The target is a plasmid stabilization system protein from the bacterial candidate phyla. Its binding site combines the N-terminus, a strand and neighbouring helices, where leucines lie among polar and basic side chains.

Target sequence: MYQIILEKKVQKFLLKHKGQPLVAQFRQALTQLALNPYQNNLDIKILVGLPHSYRLRIGKWRFLYEIIDEKIIINFFDAGAR

Starting antibody Fv: VH: QVQLQESGPGLVAPSQSLSITCTVSGFSLTNSVVNWVRQPPGKGLEWLGMIDNNGNTYYNSALKSRLSISKDNSKSQVFLKMNSLHTDDTARYYCARQDAFPLEYWGQGTTLTVSS VL: DIVLTQSPASLSASVGETVTITCRASGNINNQLAWYQQKQGKSPQLLVYYSQLLEDGVPSRFSGSGSGTQYSLKINSLQPDDFGSYYCQHFGSYPWTFGGGTKLEIK

Here is the predicted structure of the unmutated complex.
């Protein structure tokens, strides 16, 4: 199971929206992603211009992350509404 | 709905072996990780180990030589086995589903008493 | 193995007081720390994850903070329902470990 790192910007975004149903959906998505980062039913696109970087969509929210396979880490570095 | 339920022998003599079963529902063991945690009476929580979706295991370093975790995906069951029991193994034993957070869903636990 | 040193081991406080529980890690755990509440006779319940994020349904009077090796759980304006035991836990690498616990008792 990959280790999830949430950078401060992502942590702040989640704190700002605490109690909203999309927070629970994001949490479930993180567990699925950590188990199967390349094979899952999540709304993921490759992030053009950044190596090993991806966008996860949860409802109206999006999260940017990087997979570091050699360390078995998934690092979430950005979050926002769209 | 996610549920975990532990079941075990209740009372076991010293030097014997323990087998506790965690029966899960509302999720599949092929896409989940299950942890074992124990709590001696009046004491704190102690992580025992885990089994991942592929059957790989990690154990508490101090207990590793006595622990074995296995599962049967088709029966939705995870098994904790512990050999060479002593009275210090008297505790409430929990299984919990690992999430990224990490332990959101816990069973009720089952009590093991090790006594002659 | 990461050792978590939790303090105090026990604490007596009155309803309405503010308390702080600390958790010190033997190495940098990069905010991969959770806090659990356990009421007597019940299973542990997740309160805080990633050092400061609140589990859904946890009152805002709970707050987590810290980074590196130093972490805290603060409970503002204690309510009767807040009395019980509190555990920190690291989850950055295996093996996972819990702190020794803090028993919070009503005065």
């Amino acid at each position: 199971m990959y280790q999830i790192i949430l950078e401060k910007k992502v942590q702040k975004f989640l704190l700002k929206h605490k109690g909203q149903p999309l927070v629970a959906q994001f949490r479930q998505a993180l567990t699925q992603l950590a188990l199967n980062p390349y094979q899952n039913n999540l709304d993921i696109k490759i992030l053009v211009g950044l190596p090993h970087s991806y966008r996860l969509r949860i409802g109206k929210w999006r999260f940017l992350y990087e997979i570091i396979d050699e360390k078995i880490i998934i690092n979430f570095f950005d979050a926002g509404a769209r | 709905q996610v549920q975990l339920q532990e079941s075990g022998p209740g009372l076991v003599a010293p030097s014997q072996s323990l087998s506790i079963t965690c029966t899960v529902s509302g999720f599949s063991l092929t896409n989940s990780v299950v942890n074992w945690v124990r709590q001696p009476p009046g004491k704190g929580l102690e992580w025992l180990g885990m089994i991942d979706n592929n059957g790989n295991t990690y154990y508490n370093s101090a207990l590793k030589s006595r622990l074995s975790i296995s599962k049967d995906n088709s029966k939705s069951q995870v098994f904790l086995k512990m050999n060479s029991l002593h009275t210090d193994d008297t505790a409430r034993y929990y299984c919990a589903r690992q999430d990224a957070f990490p332990l959101e869903y816990w069973g009720q636990g089952t009590t093991l008493t090790v006594s002659s | 193995d990461i050792v978590l040193t939790q303090s105090p081991a026990s604490l007596s406080a009155s309803v309405g007081e503010t308390v702080t529980i600390t958790c010190r890690a033997s190495g940098n755990i990069n905010n991969q720390l959770a806090w659990y509440q356990q009421k007597q006779g019940k299973s542990p319940q997740l309160l805080v994850y990633y050092s400061q994020l609140l589990e859904d349904g946890v009152p805002s009077r709970f707050s987590g903070s810290g980074s590196g090796t130093q972490y805290s759980l603060k409970i503002n304006s204690l309510q009767p329902d807040d009395f019980g035991s509190y555990y920190c836990q690291h989850f950055g690498s295996y093996p996972w470990t819990f702190g020794g616990g803090t028993k919070l008792e009503i005065k």

Binder residues are marked HC (heavy chain) or LC (light chain), and unmarked residues are the target's; numbering is sequential along each chain. All structures and binding effects here are computed, and none has been measured.

## Variant 1: LC 32

Following LC p.Gln32Asn, the complex is predicted to be more stable. LC Gln32, in CDR-L1, hydrogen-bonds to the Ile4 backbone, whereas the shorter asparagine only grazes Gln3 and Ile4, so the contacts don't explain the gain. The mutation is kept.

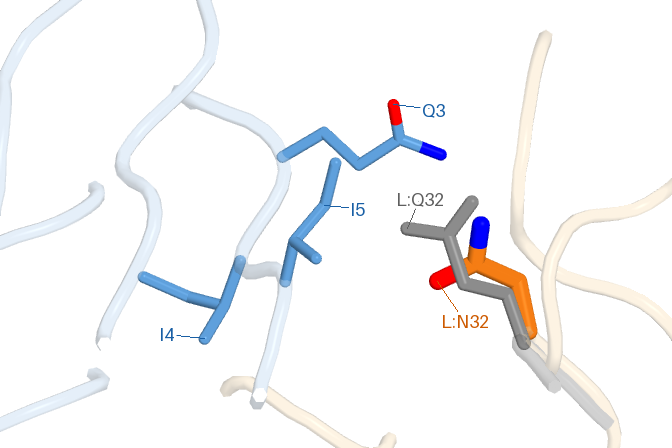
LC p.Gln32Asn beside Gln3, Ile4 and Ile5, with the old side chain gray, the new one orange and target residues blue. Dashes in these pictures mark polar contacts in a single prediction; the text follows the consensus of the predictions, so the two can differ.

## Variant 2: HC 33 and 53

With HC p.Val33Met and HC p.Asn53Trp, predicted engagement of the target wanes sharply. HC Val33 rests against Met1 and HC Asn53 brushes Leu35, but the variant cannot be placed reliably. The added bulk may be too much here.

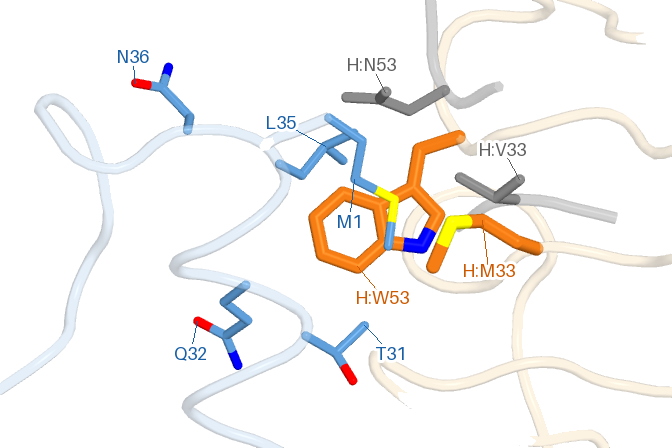
HC p.Val33Met and HC p.Asn53Trp near Met1, Thr31 and Leu35.

## Variant 3: LC 53 and 96

Together, LC p.Leu53Phe and LC p.Trp96Tyr appear to improve predicted binding. LC Phe53, in CDR-L2, gives up the leucine's contact with Gln11 but keeps Leu14 and Leu15, a greasy patch that plausibly suits a ring. Neither residue at LC 96 touches the target steadily. Both mutations are kept, though the credit can't be divided.

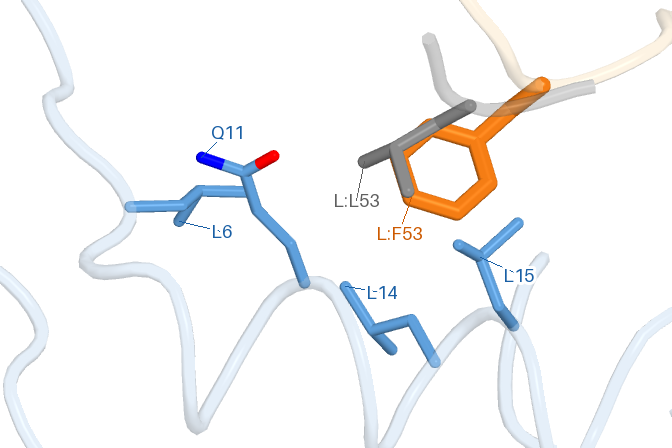
LC p.Leu53Phe with Leu6, Gln11, Leu14 and Leu15.

## Variant 4: HC 98 and LC 92

Modelled affinity after HC p.Gln98Leu and LC p.Gly92Ser stands below that of the running best. LC Ser92 turns a glancing contact with Gln3 into a backbone hydrogen bond, while HC 98 loses its faint touch on Met1. Next door, HC Asp99 loses its salt bridge to Arg27, which may outweigh the new bond.

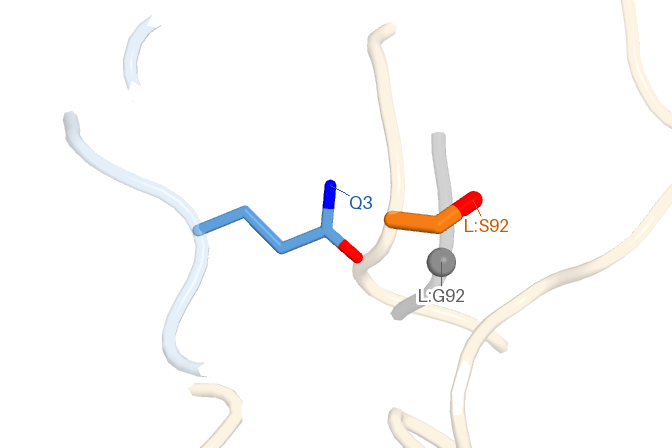
LC p.Gly92Ser beside Gln3.

## Variant 5: LC 31 and 92

The variant with LC p.Asn31Lys and LC p.Gly92Ser probably binds worse, going by the prediction. Both original residues hardly reach the target, whereas LC Lys31 packs against and hydrogen-bonds to Gln11, and LC Ser92 bonds to Gln3. These added contacts leave the loss unexplained.

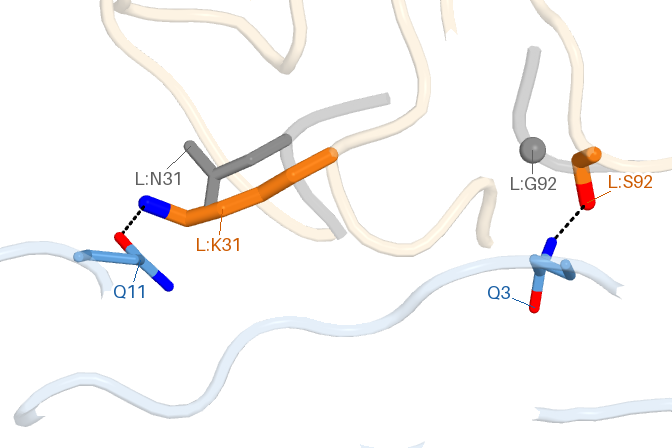
LC p.Asn31Lys and LC p.Gly92Ser with Gln11 and Gln3.

## Variant 6: LC 31 and 52

For LC p.Asn31Lys with LC p.Gln52Thr, the computed result is weaker binding. This time the lysine, like the asparagine, only skims Gln11. The shorter LC Thr52 drops the glutamine's hydrogen bond to Gln11, a possible cost, and HC Asp99 comes off Thr31.

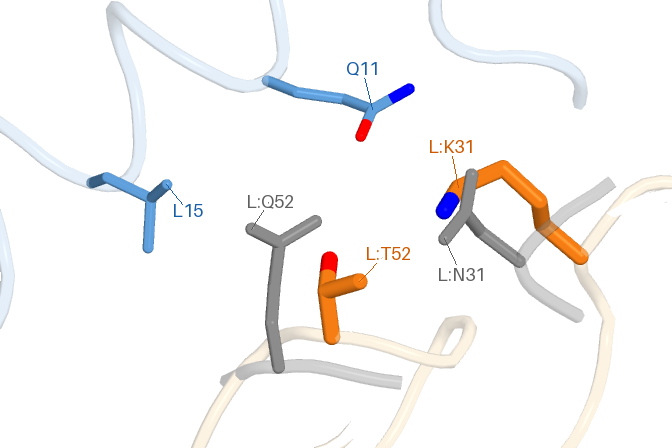
LC p.Asn31Lys and LC p.Gln52Thr near Gln11 and Leu15.

## Variant 7: HC 102, LC 31 and 92

Following HC p.Pro102Ala, LC p.Asn31Lys and LC p.Gly92Ser, the modelled complex is more stable. LC Lys31 and LC Ser92 again bond to Gln11 and Gln3. Only the alanine separates this from variant 5, so it tips the balance, although it makes no steady contact where the proline grazed Arg27. Perhaps it lets CDR-H3 resettle: HC Phe101 now packs against Arg27, while HC Glu104 loses its salt bridge there. All three mutations are kept.

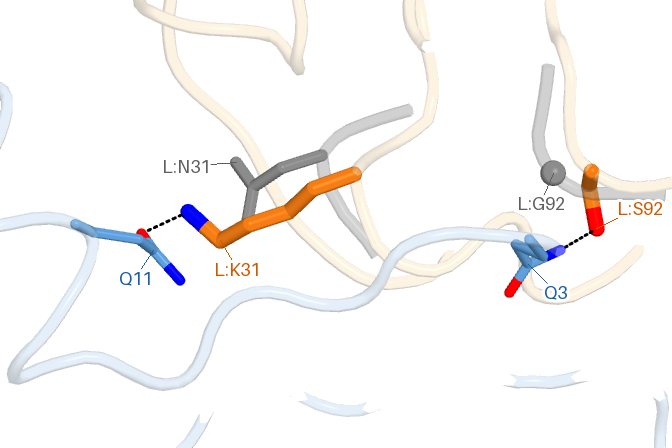
LC p.Asn31Lys and LC p.Gly92Ser alongside Gln11 and Gln3.

## Variant 8: HC 53 and LC 92

Predicted engagement wanes with HC p.Asn53Leu and LC p.Ser92Asn. The leucine lies against Leu35 as the asparagine does, gaining no new partner. LC Asn92 still hydrogen-bonds to Gln3, but no longer through its backbone, and HC Ala100 stops packing on Thr31. Either loss could matter.

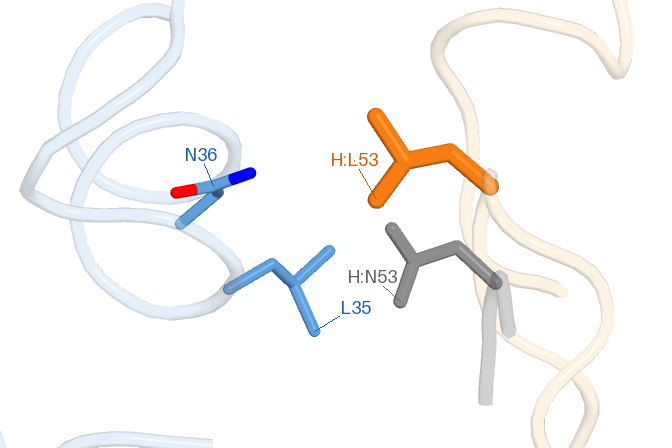
HC p.Asn53Leu beside Leu35 and Asn36.

## Variant 9: LC 50

LC p.Tyr50Asn appears to impair predicted binding. LC Tyr50 hydrogen-bonds to the Leu6 backbone and lies against Leu6 and Gln11, whereas asparagine scarcely reaches Leu6. This lone mutation suggests that the site needs the tyrosine's reach and broad ring.

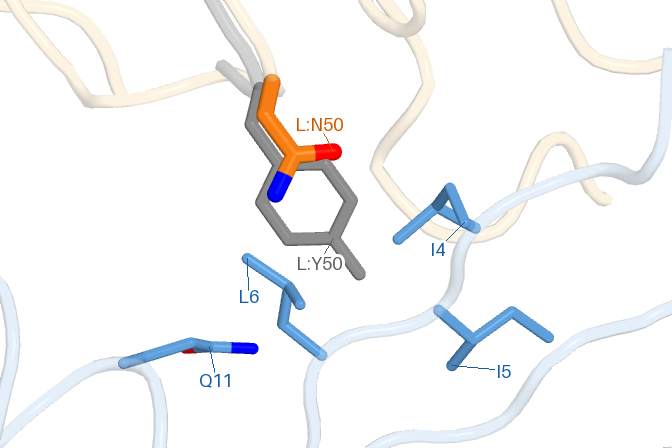
LC p.Tyr50Asn with Ile4, Ile5, Leu6 and Gln11.

## Variant 10: HC 101 and LC 32

Computed affinity after HC p.Phe101Trp and LC p.Asn32His stands far below that of the running best. The histidine preserves the asparagine's contacts with Gln3 and Ile4. The tryptophan keeps Ile4 and Leu30, trades Arg27 for Leu6, and hydrogen-bonds to the Ile4 backbone. However, HC Ala100 stops packing on Leu30 and Thr31, as though the larger ring displaces the loop.

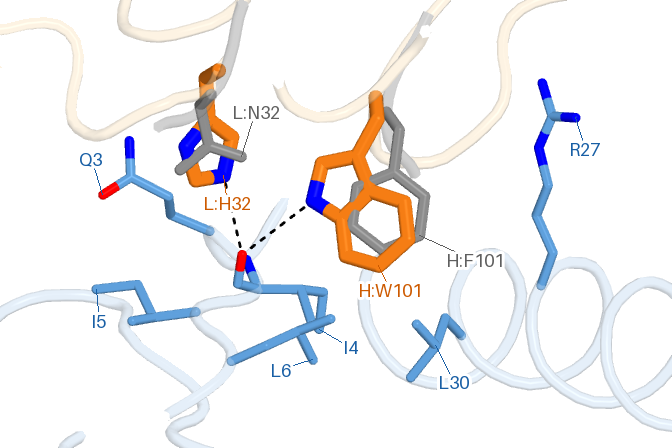
HC p.Phe101Trp and LC p.Asn32His among Gln3, Ile4, Leu6, Arg27 and Leu30.

## Variant 11: HC 99, LC 32 and 50

The variant with HC p.Asp99Leu, LC p.Asn32Tyr and LC p.Tyr50Asn probably binds much worse, by prediction. No dependable pose emerges. It replaces a salt-bridge partner of Arg27 and the residues bonding to the Ile4 and Leu6 backbone, plausibly too many anchors at once.

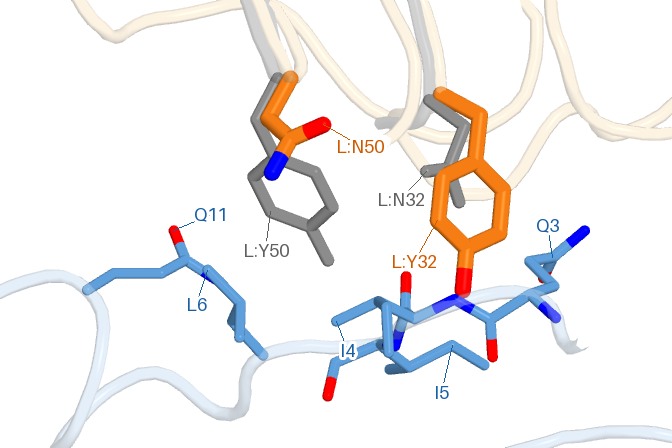
LC p.Asn32Tyr and LC p.Tyr50Asn, laid onto the earlier design's pose, near Gln3, Ile4, Leu6 and Gln11.

## Variant 12: HC 33 and 99

For HC p.Val33Leu with HC p.Asp99Thr, computed binding is much weaker. The leucine adds Met1 to the valine's contact with Leu35, but neutral threonine cannot keep the aspartate's salt bridge to Arg27. HC Glu104 picks up the arginine, apparently without compensating, and HC Ala100 again loses its packing on Leu30 and Thr31.

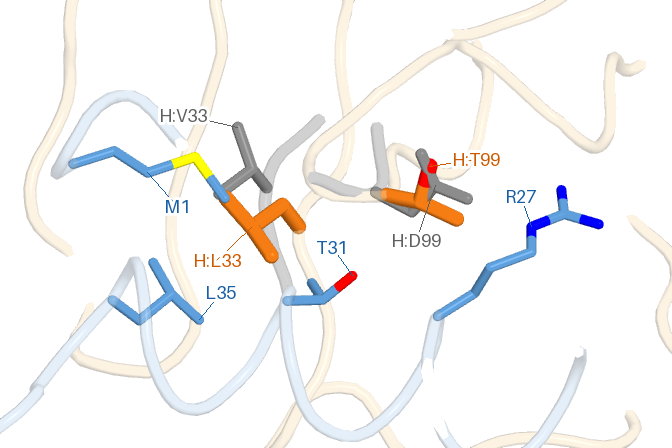
HC p.Val33Leu and HC p.Asp99Thr with Met1, Arg27, Thr31 and Leu35.

## Variant 13: HC 101 and LC 52

Following HC p.Phe101Leu and LC p.Gln52Thr, the complex is predicted to be more stable. The leucine releases Arg27 but keeps Ile4 and Leu30, an aliphatic pair it may fit better. LC 52 and LC Lys31 both lose hydrogen bonds to Gln11, while LC Asn30 and LC Tyr50 gain packing on Gln3 and Ile5. Both mutations are kept, with neither tested alone.

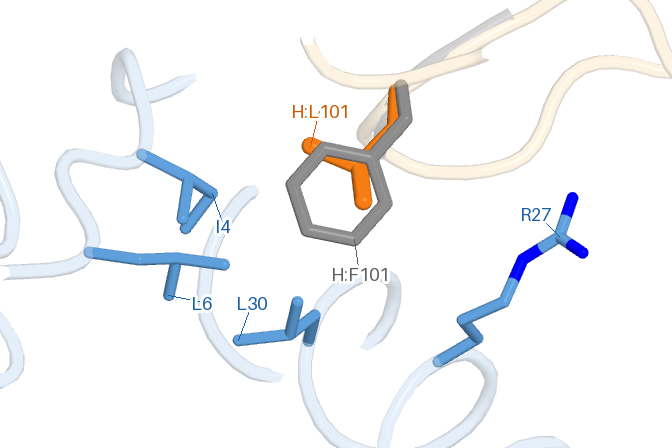
HC p.Phe101Leu among Ile4, Leu6, Arg27 and Leu30.

## Variant 14: HC 99 and LC 30

Modelled engagement wanes steeply with HC p.Asp99Arg and LC p.Asn30Gly, and the pose becomes uncertain. An arginine in place of Arg27's acidic partner should repel it, and glycine has no side chain to reproduce LC Asn30's hold on Gln3 and Ile5.

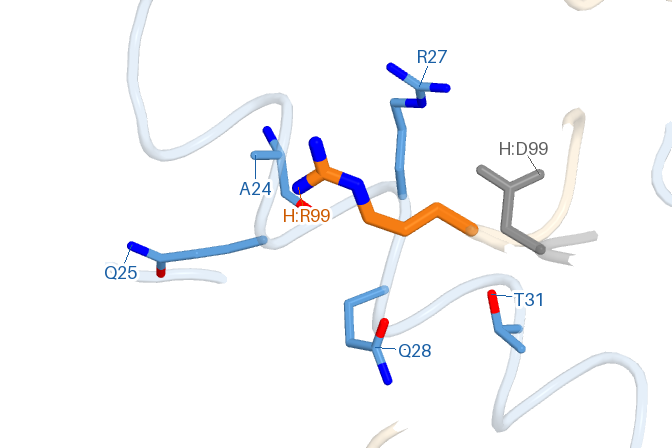
HC p.Asp99Arg near Arg27, Gln28 and Thr31.

## Variant 15: HC 52

HC p.Asp52Ile appears to have little effect on predicted binding. Both side chains lie against Leu35, suggesting some tolerance at this CDR-H2 position. HC Val33 gains Met1 as LC Tyr94 loses its bond to the Met1 backbone. The running best is unchanged.

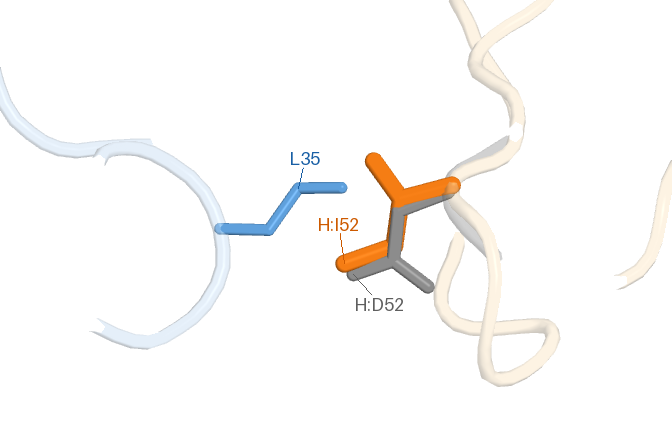
HC p.Asp52Ile beside Leu35.

## Variant 16: HC 53 and LC 55

Expected affinity after HC p.Asn53Glu and LC p.Glu55Asp stands far below that of the running best. LC Asp55 keeps the salt bridge to Arg27, but HC Glu53 only brushes Leu35, where the asparagine packs, and HC Val33 loses Leu35 too. A charged group may sit poorly there, or the shorter LC acid may shift the pose.

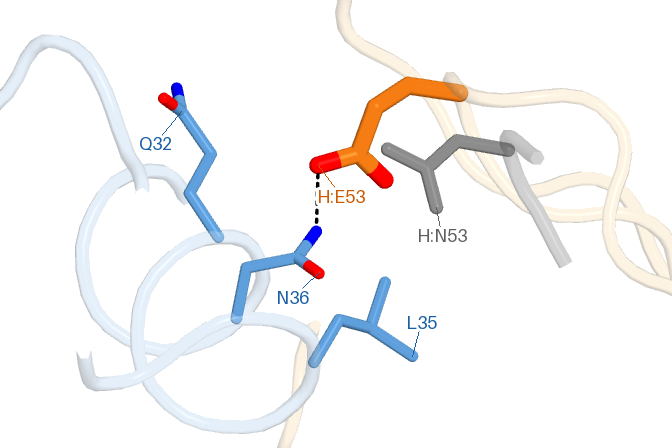
HC p.Asn53Glu near Gln32, Leu35 and Asn36.

## Variant 17: LC 32 and 54

The variant with LC p.Asn32Tyr and LC p.Leu54Lys probably binds much worse, according to the prediction. The tyrosine leans on Gln3 but forfeits the asparagine's hydrogen bonds to Gln3 and Ile4. LC Lys54 brings a like charge close to Lys18, which the leucine only grazes, and HC Leu101 loses Ile4 and Leu30. Both mutations could contribute.

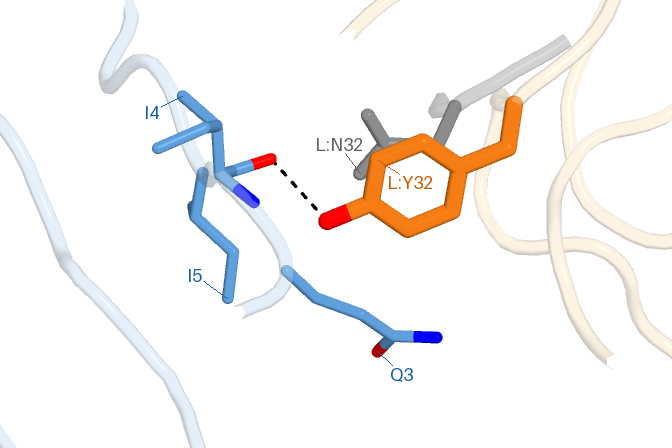
LC p.Asn32Tyr beside Gln3, Ile4 and Ile5.

## Variant 18: HC 98 and LC 32

For HC p.Gln98Leu with LC p.Asn32Arg, computed binding is much weaker. The leucine firms up a slight contact with Met1, and the arginine retains the Ile4 backbone bond. But LC 32 no longer hydrogen-bonds to Gln3, and LC Asn30 loses Gln3 as well, perhaps crowded out by the long side chain.

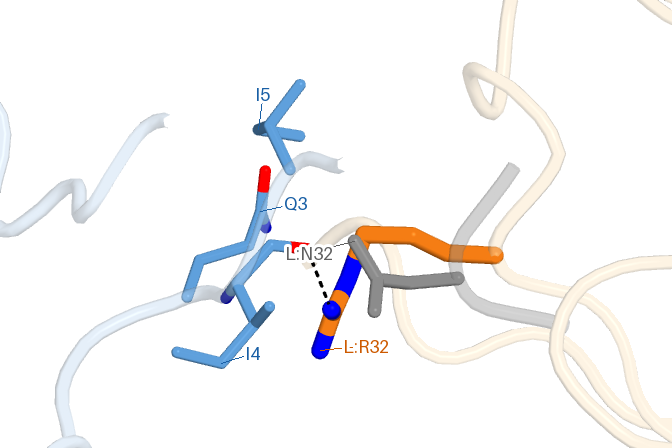
LC p.Asn32Arg beside Gln3, Ile4 and Ile5.

## The overall best

Variant 13 is the best design, with a confidently modelled interface and far better predicted binding than the start. It carries HC p.Phe101Leu and p.Pro102Ala, with LC p.Asn31Lys, p.Gln32Asn, p.Gln52Thr, p.Leu53Phe, p.Gly92Ser and p.Trp96Tyr.

Final sequence: VH: QVQLQESGPGLVAPSQSLSITCTVSGFSLTNSVVNWVRQPPGKGLEWLGMIDNNGNTYYNSALKSRLSISKDNSKSQVFLKMNSLHTDDTARYYCARQDALALEYWGQGTTLTVSS VL: DIVLTQSPASLSASVGETVTITCRASGNINKNLAWYQQKQGKSPQLLVYYSTFLEDGVPSRFSGSGSGTQYSLKINSLQPDDFGSYYCQHFSSYPYTFGGGTKLEIK

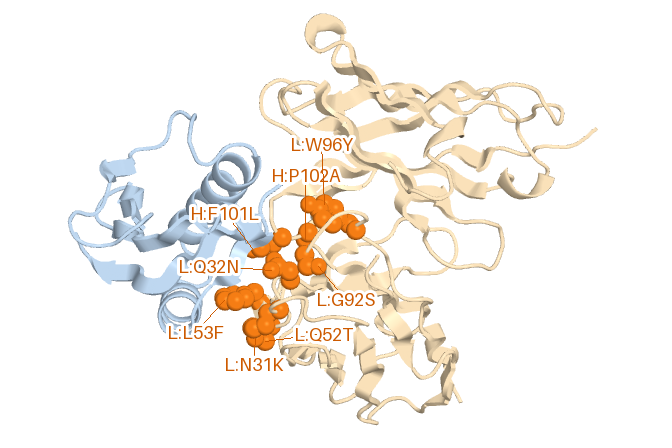
The final complex, with the target pale blue, the binder pale orange and side chains that differ from the start as orange spheres.

## What the target wants

Along the strand, the predictions favor compact polar residues: LC Asn30, LC Asn32 and LC Ser92 bond to Gln3, and LC Asn32 also to the Ile4 backbone. LC Tyr50 and LC Tyr94 reach the backbone of Leu6 and Met1.

On the helices, they favor hydrophobic packing, with LC Phe53 on Leu14 and Leu15, HC Ala100 on Leu30, and HC Leu101 spanning Leu30 and the strand's Ile4. Alanine is preferred to proline at HC 102. Arg27 is met by two acids, HC Asp99 and LC Glu55, and by LC Tyr49, while HC Val33, HC Asp52 and HC Asn53 cover Leu35.

The predictions argue against shrinking LC Tyr50. Less certainly, since these mutations come in combinations, they disfavor losing the acid at HC 99, adding positive charge near Lys18, and placing larger side chains at LC 32, HC 33, HC 53 or HC 101. Extra hydrogen bonds alone do not guarantee better predicted binding.